The target is a DUF3006 domain-containing protein from Methanobacteriales.

Target sequence: MLYDMRLPPGITHTTMAEIIDEYKVELIQTDDGPVLRGELEELERARERILESIRKRIEELENPGSMEK

Starting antibody Fv, numbered sequentially along each chain: VH: QVQLVQSGAEVKKPGASVKVSCKAFGYTFTDSSMHWVRQAPGQGLEWVGWISLRSGRTNYAQKFQGRVTMTRDTSISTAYMELSRLRSDDTAVYYCARLHHGDPDGTIWGQGTMVTVSS VL: DIQMTQSPSSVSASVGDRVTIACRASESIINFLNWYQQRPGKAPQLLIYAAFTLQSGVPSRFSGSGSGTDFTLTINSLQPEDFATYYCQQSLKRSRTFGGGTKLEIK

A model of the two together, with the target as the first chain:
């Protein structure tokens, strides 16, 4: 069964490409903005990865240089 | 420096198999996925398939389904593509590529591996 | 799979000319469209991502436009190093399908 998941604000184009690569989800443009469509388990895994990316970006803004190689 | 280094050129007879390796340097191997793209002489780019370097999940182009196998060995930061039951129209340069975009490194392509299939 | 149709397949032009290359997707790819340049004997290099964003180090004479299904790469004031083959590629789906390519030749 396919579900639609709304995207949190702050997702970069690069992160979206990584999500589409890793998970069996599709990006769908709707009148109310973009959503990810897929099986519930795939969407939950994608959501966790998206939140990790956002958390990492927030940490980077609060601690410049912590993300150096 | 971020780079992908592929194994050397191969000459094969029809019906054989080839396994191309792609070793990654200068980044965390499991942070991304690997795409394989081929280019026959004088022709365009053709997507062969994809492998998650994190999980090992794969997805192949329909025309290669059943003939291609993609694997990786995270302990040596290396991805592999094996193509079986070769025929003359499989003659091409095979690229591994990290098809990211929008980061400082952009996309990363291996140097290509020429696979020649001839009788 | 999303089909990518590129036109023209080749174009002859002179240094200083303005060249436009078109790319059409069989279904909407939003702005998930990349442009690559490939010189003979070399791997492709990314020029543009997200339909219109120049990759770092790409000269401003390159520009991209379009969204949905119809996209354009424009090269203003062609330079000798621009004679190469150009590919569009959708990045909306994991199956990264490419256009057929446009070979840009010196007139």
């Amino acid at each position: 069964m396919l579900y639609d998941m709304r995207l949190p604000p702050g997702i970069t184009h690069t992160t979206m490409a990584e999500i589409i690569d890793e998970y069996k989800v599709e990006l769908i443009q709707t009148d109310d903005g973009p959503v990810l469509r897929g099986e519930l388990e795939e969407l939950e895994r994608a959501r966790e990865r998206i939140l990790e990316s956002i958390r990492k970006r927030i940490e980077e803004l609060e601690n410049p240089g912590s993300m150096e190689k | 420096q971020v780079q992908l280094v592929q194994s050397g050129a191969e000459v094969k007879k029809p019906g054989a198999s080839v396994k191309v390796s792609c070793k990654a340097f200068g980044y965390t191997f499991t942070d991304s996925s690997m795409h394989w793209v081929r280019q026959a002489p004088g022709q365009g780019l053709e997507w062969v398939g994809w492998i998650s370097l994190r999980s090992g999940r794969t997805n192949y182009a329909q025309k290669f389904q059943g003939r291609v196998t993609m694997t990786r060995d995270t302990s040596i930061s290396t991805a592999y593509m094996e193509l079986s039951r070769l025929r003359s129209d499989d003659t091409a340069v095979y690229y591994c590529a990290r098809l990211h975009h929008g980061d400082p490194d952009g996309t990363i392509w291996g140097q290509g591996t020429m696979v020649t299939v001839s009788s | 799979d999303i089909q990518m149709t590129q036109s023209p397949s080749s174009v002859s032009a002179s240094v200083g000319d303005r060249v436009t290359i078109a790319c059409r997707a069989s279904e909407s790819i939003i702005n998930f469209l990349n442009w690559y340049q490939q010189r003979p004997g070399k791997a492709p290099q990314l020029l543009i991502y997200a339909a219109f964003t120049l990759q770092s180090g790409v000269p401003s004479r390159f520009s991209g436009s379009g969204s949905g299904t119809d996209f354009t790469l424009t090269i203003n004031s062609l330079q000798p190093e621009d004679f190469a083959t150009y590919y569009c590629q959708q990045s909306l789906k994991r199956s990264r399908t490419f256009g057929g390519g446009t070979k840009l030749e010196i007139k």

All structures and outcomes here are computed rather than measured, with each effect judged by comparing predicted interfaces.

The first candidate carries light Leu92Ile, which is predicted to stabilize the complex with the target. The starting antibody cannot be placed reliably on the target, whereas Ile92, in CDR-L3, rests against target Leu27 on a strand. Branching closer to the backbone may suit this hydrophobic neighbour, though there are no earlier contacts to compare. The mutation is kept.

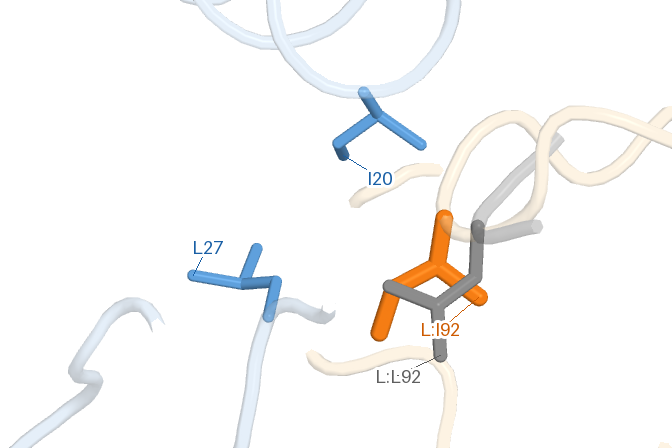
Light Leu92Ile, with the old side chain in gray, the new one in orange, and target Ile20 and Leu27 in blue. These views use one predicted model apiece and draw its polar contacts as dashes; the text follows the consensus of the predictions, so the two can differ.

With heavy His100Tyr, predicted binding improves. In CDR-H3, the histidine only grazes target Thr14 and Ala17. The tyrosine lies against target Glu18 and Asp21 and hydrogen-bonds to Glu22, suggesting that its larger ring and hydroxyl reach this acidic helix better. Heavy Arg54 also loses a close approach to the like-charged target Arg49. This becomes the best design so far.

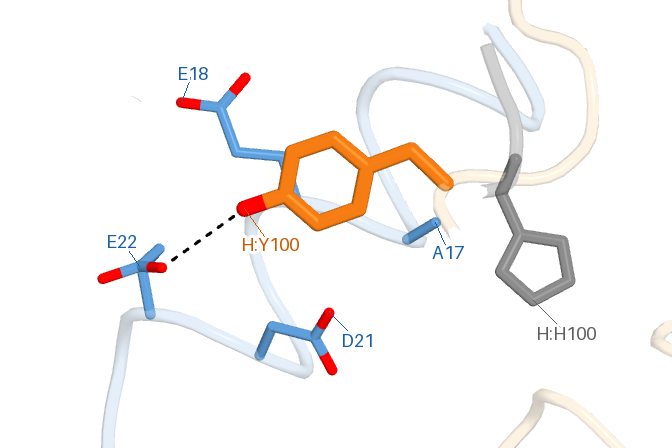
Heavy His100Tyr with target Ala17, Glu18, Asp21 and Glu22.

What heavy His101Phe and light Lys93Ala produce together is far weaker predicted binding. Heavy His101 had contacted target His13 and made a backbone hydrogen bond with Thr14, while light Lys93 had formed a salt bridge with target Glu26. The candidate has no dependable binding geometry. Losing the charge pair is a plausible cause, but the two effects cannot be separated. Neither mutation is kept.

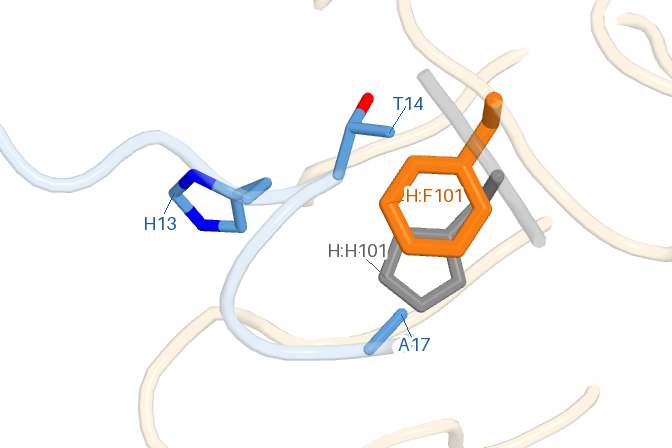
Heavy His101Phe with target His13, Thr14 and Ala17.

Introduced into the best design so far, light Arg96Asn produces a loss in predicted binding. The CDR-L3 arginine forms a salt bridge with target Asp21, which the shorter, neutral asparagine cannot reproduce. That may be why the antibody's placement becomes uncertain. The arginine stays.

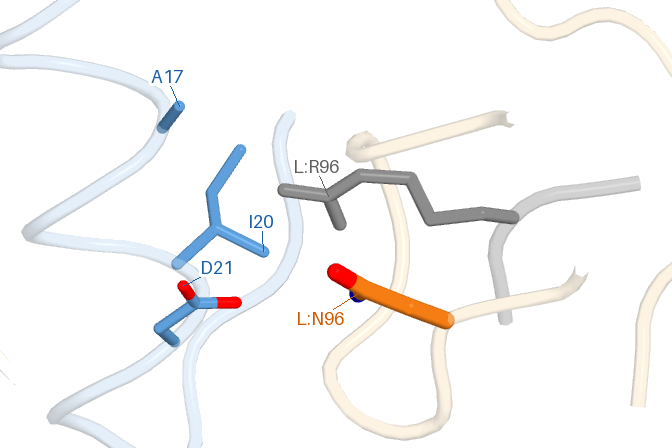
Light Arg96Asn with target Ala17, Ile20 and Asp21.

The outcome of heavy Trp50Ser with heavy Gly102Leu is a complex of about the same predicted stability. Serine gives up the tryptophan's packing against target Asp21, while leucine trades the glycine's backbone hydrogen bond to target Thr14 for packing on that residue. Around target Asp21, heavy Tyr100 gains a hydrogen bond, light Arg94 loses one, and heavy Ser33 shifts from hydrogen bonding to packing. Heavy Arg54 again nears target Arg49. Gains and losses may cancel, and the pair is not adopted.

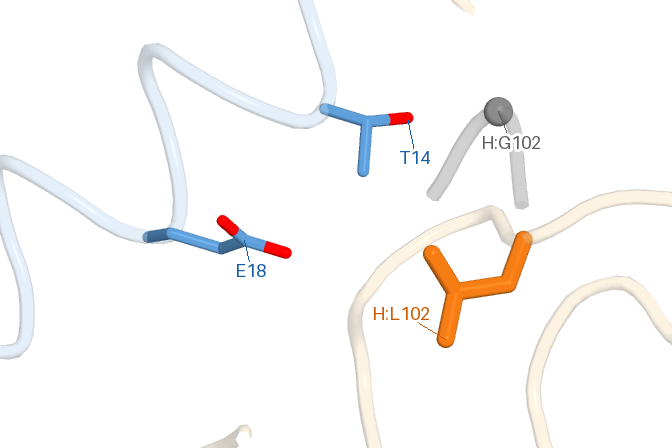
Heavy Gly102Leu with target Thr14 and Glu18, the old binder superimposed on the new pose.

With light Arg96Val, predicted binding suffers greatly. Valine is short and nonpolar, offering target Asp21 nothing in place of the arginine's salt bridge, and no reliable complex emerges. As with asparagine, the likely problem is the loss of a positive charge within reach of that carboxylate. The mutation is dropped.

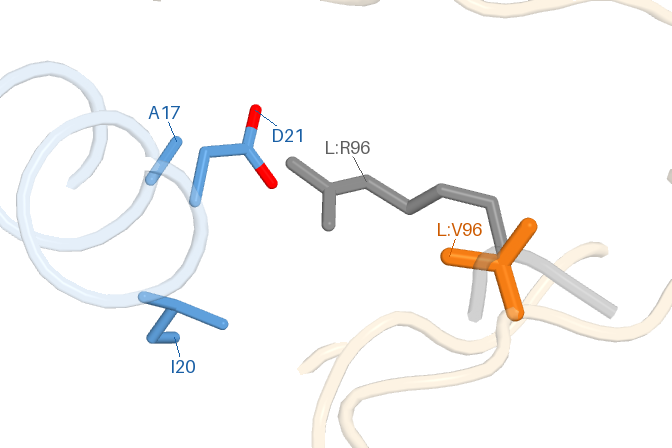
Light Arg96Val with target Ala17, Ile20 and Asp21, the variant superimposed on the earlier design's pose.

What light Asn31Gln produces is weaker predicted binding. The CDR-L1 asparagine sits against target His13, but glutamine hardly meets it. Both carry an amide, so the extra methylene probably spoils the fit. New packing between heavy Trp50 and target Glu22 does not appear to compensate, and the candidate is set aside.

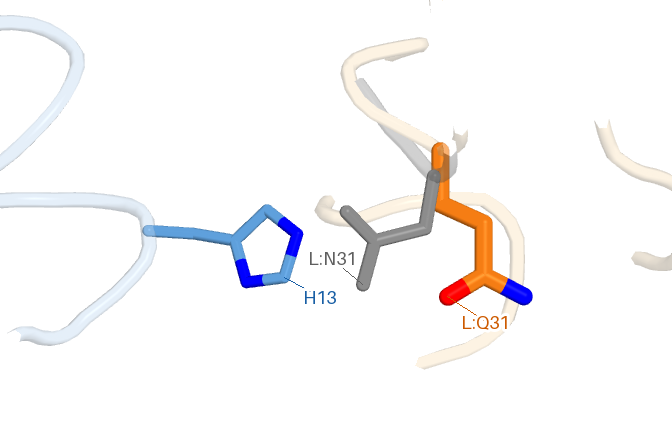
Light Asn31Gln with target His13.

Placed in the best design so far, light Ile92Met produces essentially no net change in predicted binding. Methionine preserves the contact with target Leu27 and extends to Ile28. The position evidently tolerates another hydrophobic shape, although the cost of ordering a flexible side chain may offset the added contact. Isoleucine is retained.

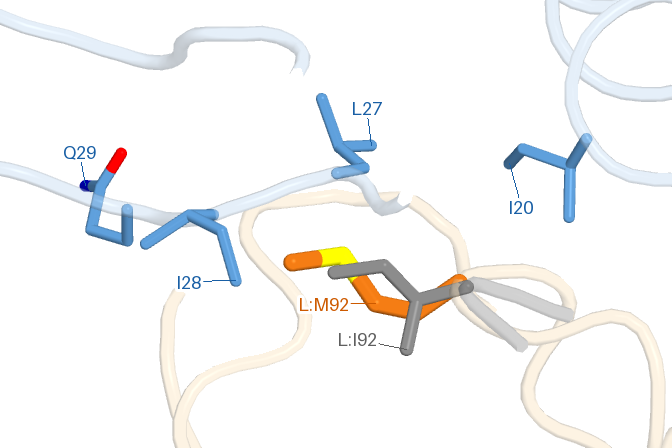
Light Ile92Met with target Ile20, Leu27, Ile28 and Gln29.

Light Ile30Leu with light Phe32Ile is predicted to destabilize the complex severely. Beforehand, light Ile30 lies against target Leu27 and Gln29, and light Phe32 spans target His13, Met16 and Leu27. Afterwards, the antibody finds no convincing position. Both replacements are hydrophobic, so shape or aromatic surface probably matters here, though either mutation could be responsible. Both are discarded.

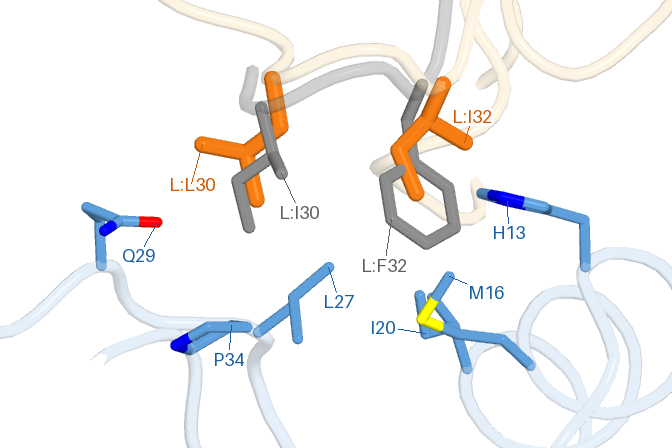
Light Ile30Leu and Phe32Ile with target His13, Met16, Ile20, Leu27, Gln29 and Pro34.

For heavy Ser55Asn with heavy Gly102Arg, computed binding improves. Heavy position 55 makes no persistent target contact with either side chain. At heavy position 102, the backbone hydrogen bond to target Thr14 gives way to a salt bridge with Glu18. Elsewhere, heavy Trp50 gains packing on target Glu22, heavy Tyr100 replaces heavy Ser33 in hydrogen bonding to target Asp21, and light Asn31 gains a backbone hydrogen bond with target His13. The new charge pair is an attractive explanation, but the arginine is not tested alone. Both mutations are carried forward.

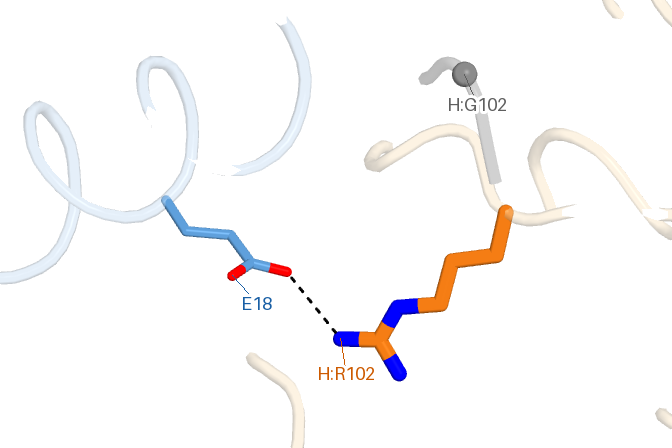
Heavy Gly102Arg with target Glu18, the old binder superimposed on the new pose.

What heavy Ser33Gly and light Asn31Asp produce is tighter predicted binding. Heavy position 33 only brushes target Glu22 before and after, but neighbouring heavy Ser32 gains a hydrogen bond to target Glu18. Light Asp31 hydrogen-bonds to target His13, replacing the earlier backbone-mediated bond. Glycine may let CDR-H1 adjust, while aspartate offers the histidine an acceptor without added length. Their contributions cannot be told apart, and both join the best design so far.

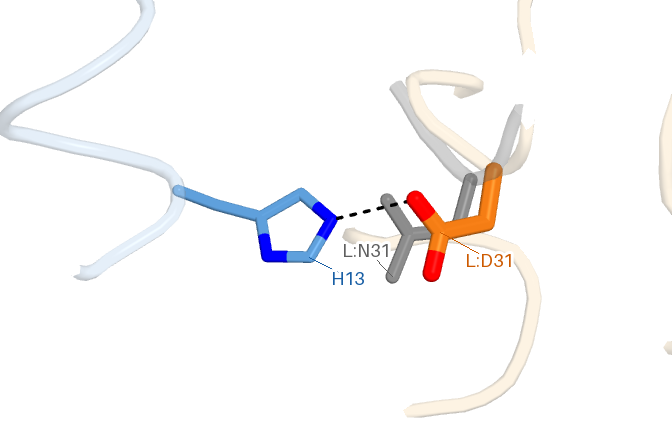
Light Asn31Asp with target His13.

Introduced together, heavy His35Lys and heavy Arg102His produce a loss in predicted binding. The hydrogen bond from heavy His35 to target Asp21 and the salt bridge from heavy Arg102 to target Glu18 disappear, and neither replacement holds a steady contact. Heavy Ser32 and Ser52 also lose their hydrogen bonds, and heavy Tyr100 leaves target Ala17. Heavy Asn55 gains a hydrogen bond to target Glu22, and heavy Arg57 pairs with target Glu42 while nearing the like-charged Arg45, apparently a poor exchange. The pair is dropped.

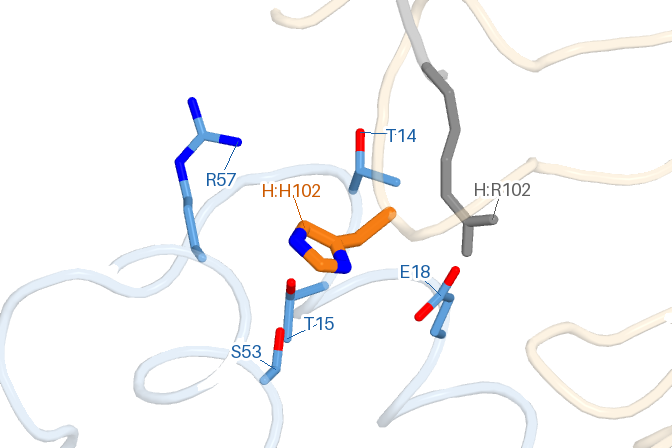
Heavy Arg102His with target residues including Thr14, Thr15 and Glu18, the old binder superimposed on the new pose.

The predicted outcome of heavy Ser52Pro with light Ile92Asp is a much less stable complex. Proline lacks the hydroxyl of heavy Ser52, a residue that hydrogen-bonds to target Glu22, and it may distort CDR-H2. Aspartate puts a charge where light Ile92 meets the nonpolar target Leu27. Either could explain why no trustworthy arrangement is found, and neither is kept.

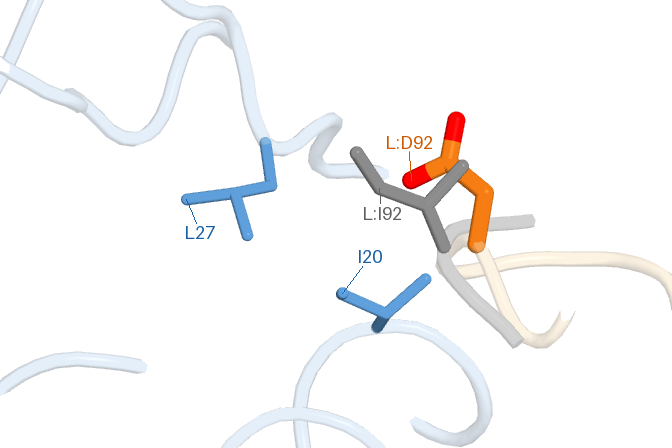
Light Ile92Asp with target Ile20 and Leu27, the variant superimposed on the earlier design's pose.

With heavy Gly33Ser and heavy Tyr100His, both returns to starting residues, predicted binding suffers greatly. The serine gains a hydrogen bond to target Asp21. The histidine preserves the tyrosine's hydrogen bond to target Asp21 and its packing on Glu18, but no longer lies against Ala17 or Asp21. Heavy Ser32 and Ser52 lose their bonds to target Glu18 and Glu22, respectively. Glycine and tyrosine together seem to seat the heavy loops better along the helix, and they remain.

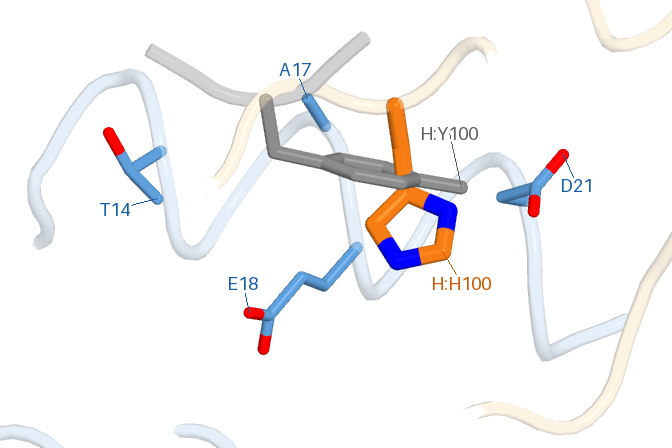
Heavy Tyr100His with target Thr14, Ala17, Glu18 and Asp21.

What light Arg96Trp produces is far weaker predicted binding. Tryptophan is large but neutral, so it cannot replace the salt bridge with target Asp21, and the binding geometry becomes unreliable. Polar, aliphatic and aromatic replacements have all lost ground here, which points to a need for arginine's charge and reach. The mutation is rejected.

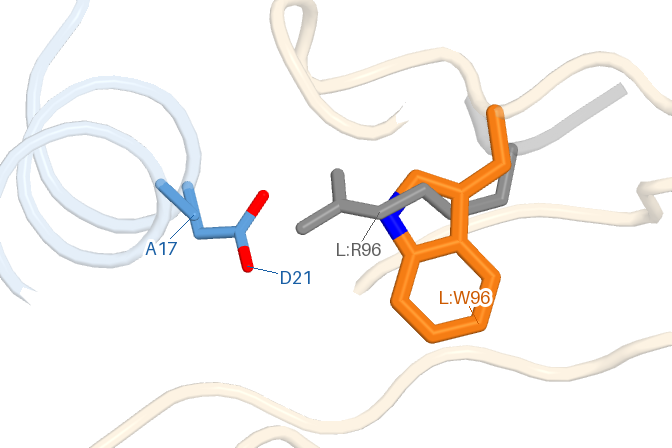
Light Arg96Trp with target Ala17 and Asp21.

Introduced into the best design so far, heavy Gly33Tyr produces a large loss in predicted binding. Glycine only skims target Glu22, yet with tyrosine the antibody has no well-defined placement. Since both glycine and serine permit a complex, a bulky ring probably crowds the helix or nearby loops, although the contacts do not establish this. Glycine stays.

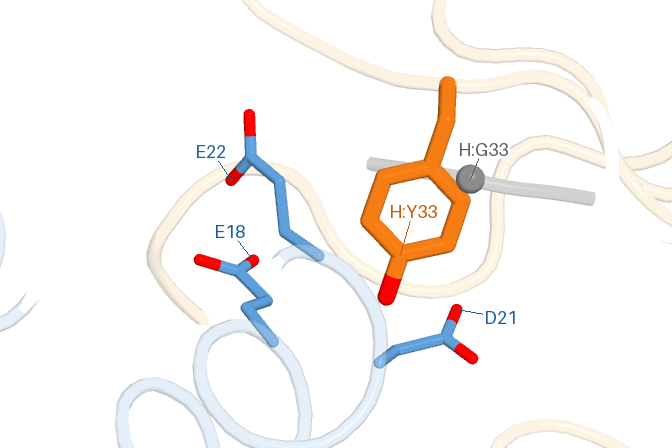
Heavy Gly33Tyr with target Glu18, Asp21 and Glu22.

The best design overall combines heavy Ser33Gly, Ser55Asn, His100Tyr and Gly102Arg with light Asn31Asp and Leu92Ile. It is predicted to bind far better than the starting antibody, with moderate confidence in the modelled interface.

Final sequence: VH: QVQLVQSGAEVKKPGASVKVSCKAFGYTFTDSGMHWVRQAPGQGLEWVGWISLRNGRTNYAQKFQGRVTMTRDTSISTAYMELSRLRSDDTAVYYCARLYHRDPDGTIWGQGTMVTVSS VL: DIQMTQSPSSVSASVGDRVTIACRASESIIDFLNWYQQRPGKAPQLLIYAAFTLQSGVPSRFSGSGSGTDFTLTINSLQPEDFATYYCQQSIKRSRTFGGGTKLEIK

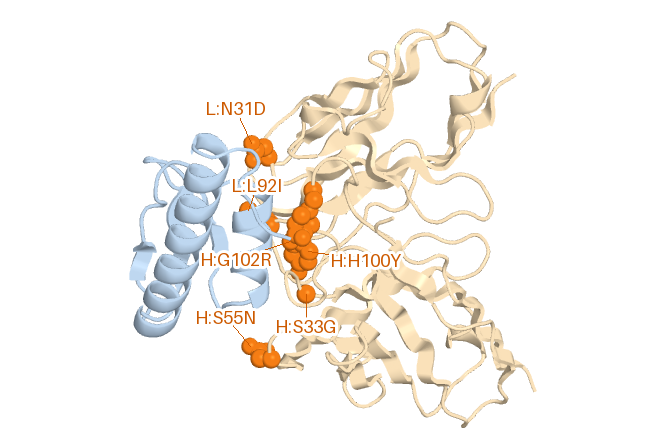
The whole final complex, with the target in pale blue, the binder in pale orange, and side chains that differ from the start as orange spheres.

The predictions favor a binder that meets the target's acidic helix, at Glu18, Asp21 and Glu22, with well-placed positive charges and hydrogen-bond donors. The clearest case is light Arg96, paired with target Asp21. Heavy Arg102 and Ser32 engage target Glu18, heavy His35 engages target Asp21, and heavy Ser52 and Arg54 engage target Glu22. The aromatic rings of heavy Tyr100 and Trp50 cover this helix, and a small residue is preferred at heavy position 33.

Around target Leu27, the predictions favor hydrophobic packing from light Ile30, light Phe32, and isoleucine or methionine at light position 92. Flanking this patch, a short polar residue at light position 31 suits target His13, and light Lys93 complements target Glu26.

They argue against neutral replacements for light Arg96, bulk at heavy position 33 and extra length at light position 31. Charge at light position 92, proline at heavy position 52 and loss of the light Phe32 ring also look unfavorable, though each is seen only alongside another mutation. Even beside an acidic helix, positive charge does not guarantee a contact, as heavy Lys35 illustrates: the side chain must also be positioned to meet its partner.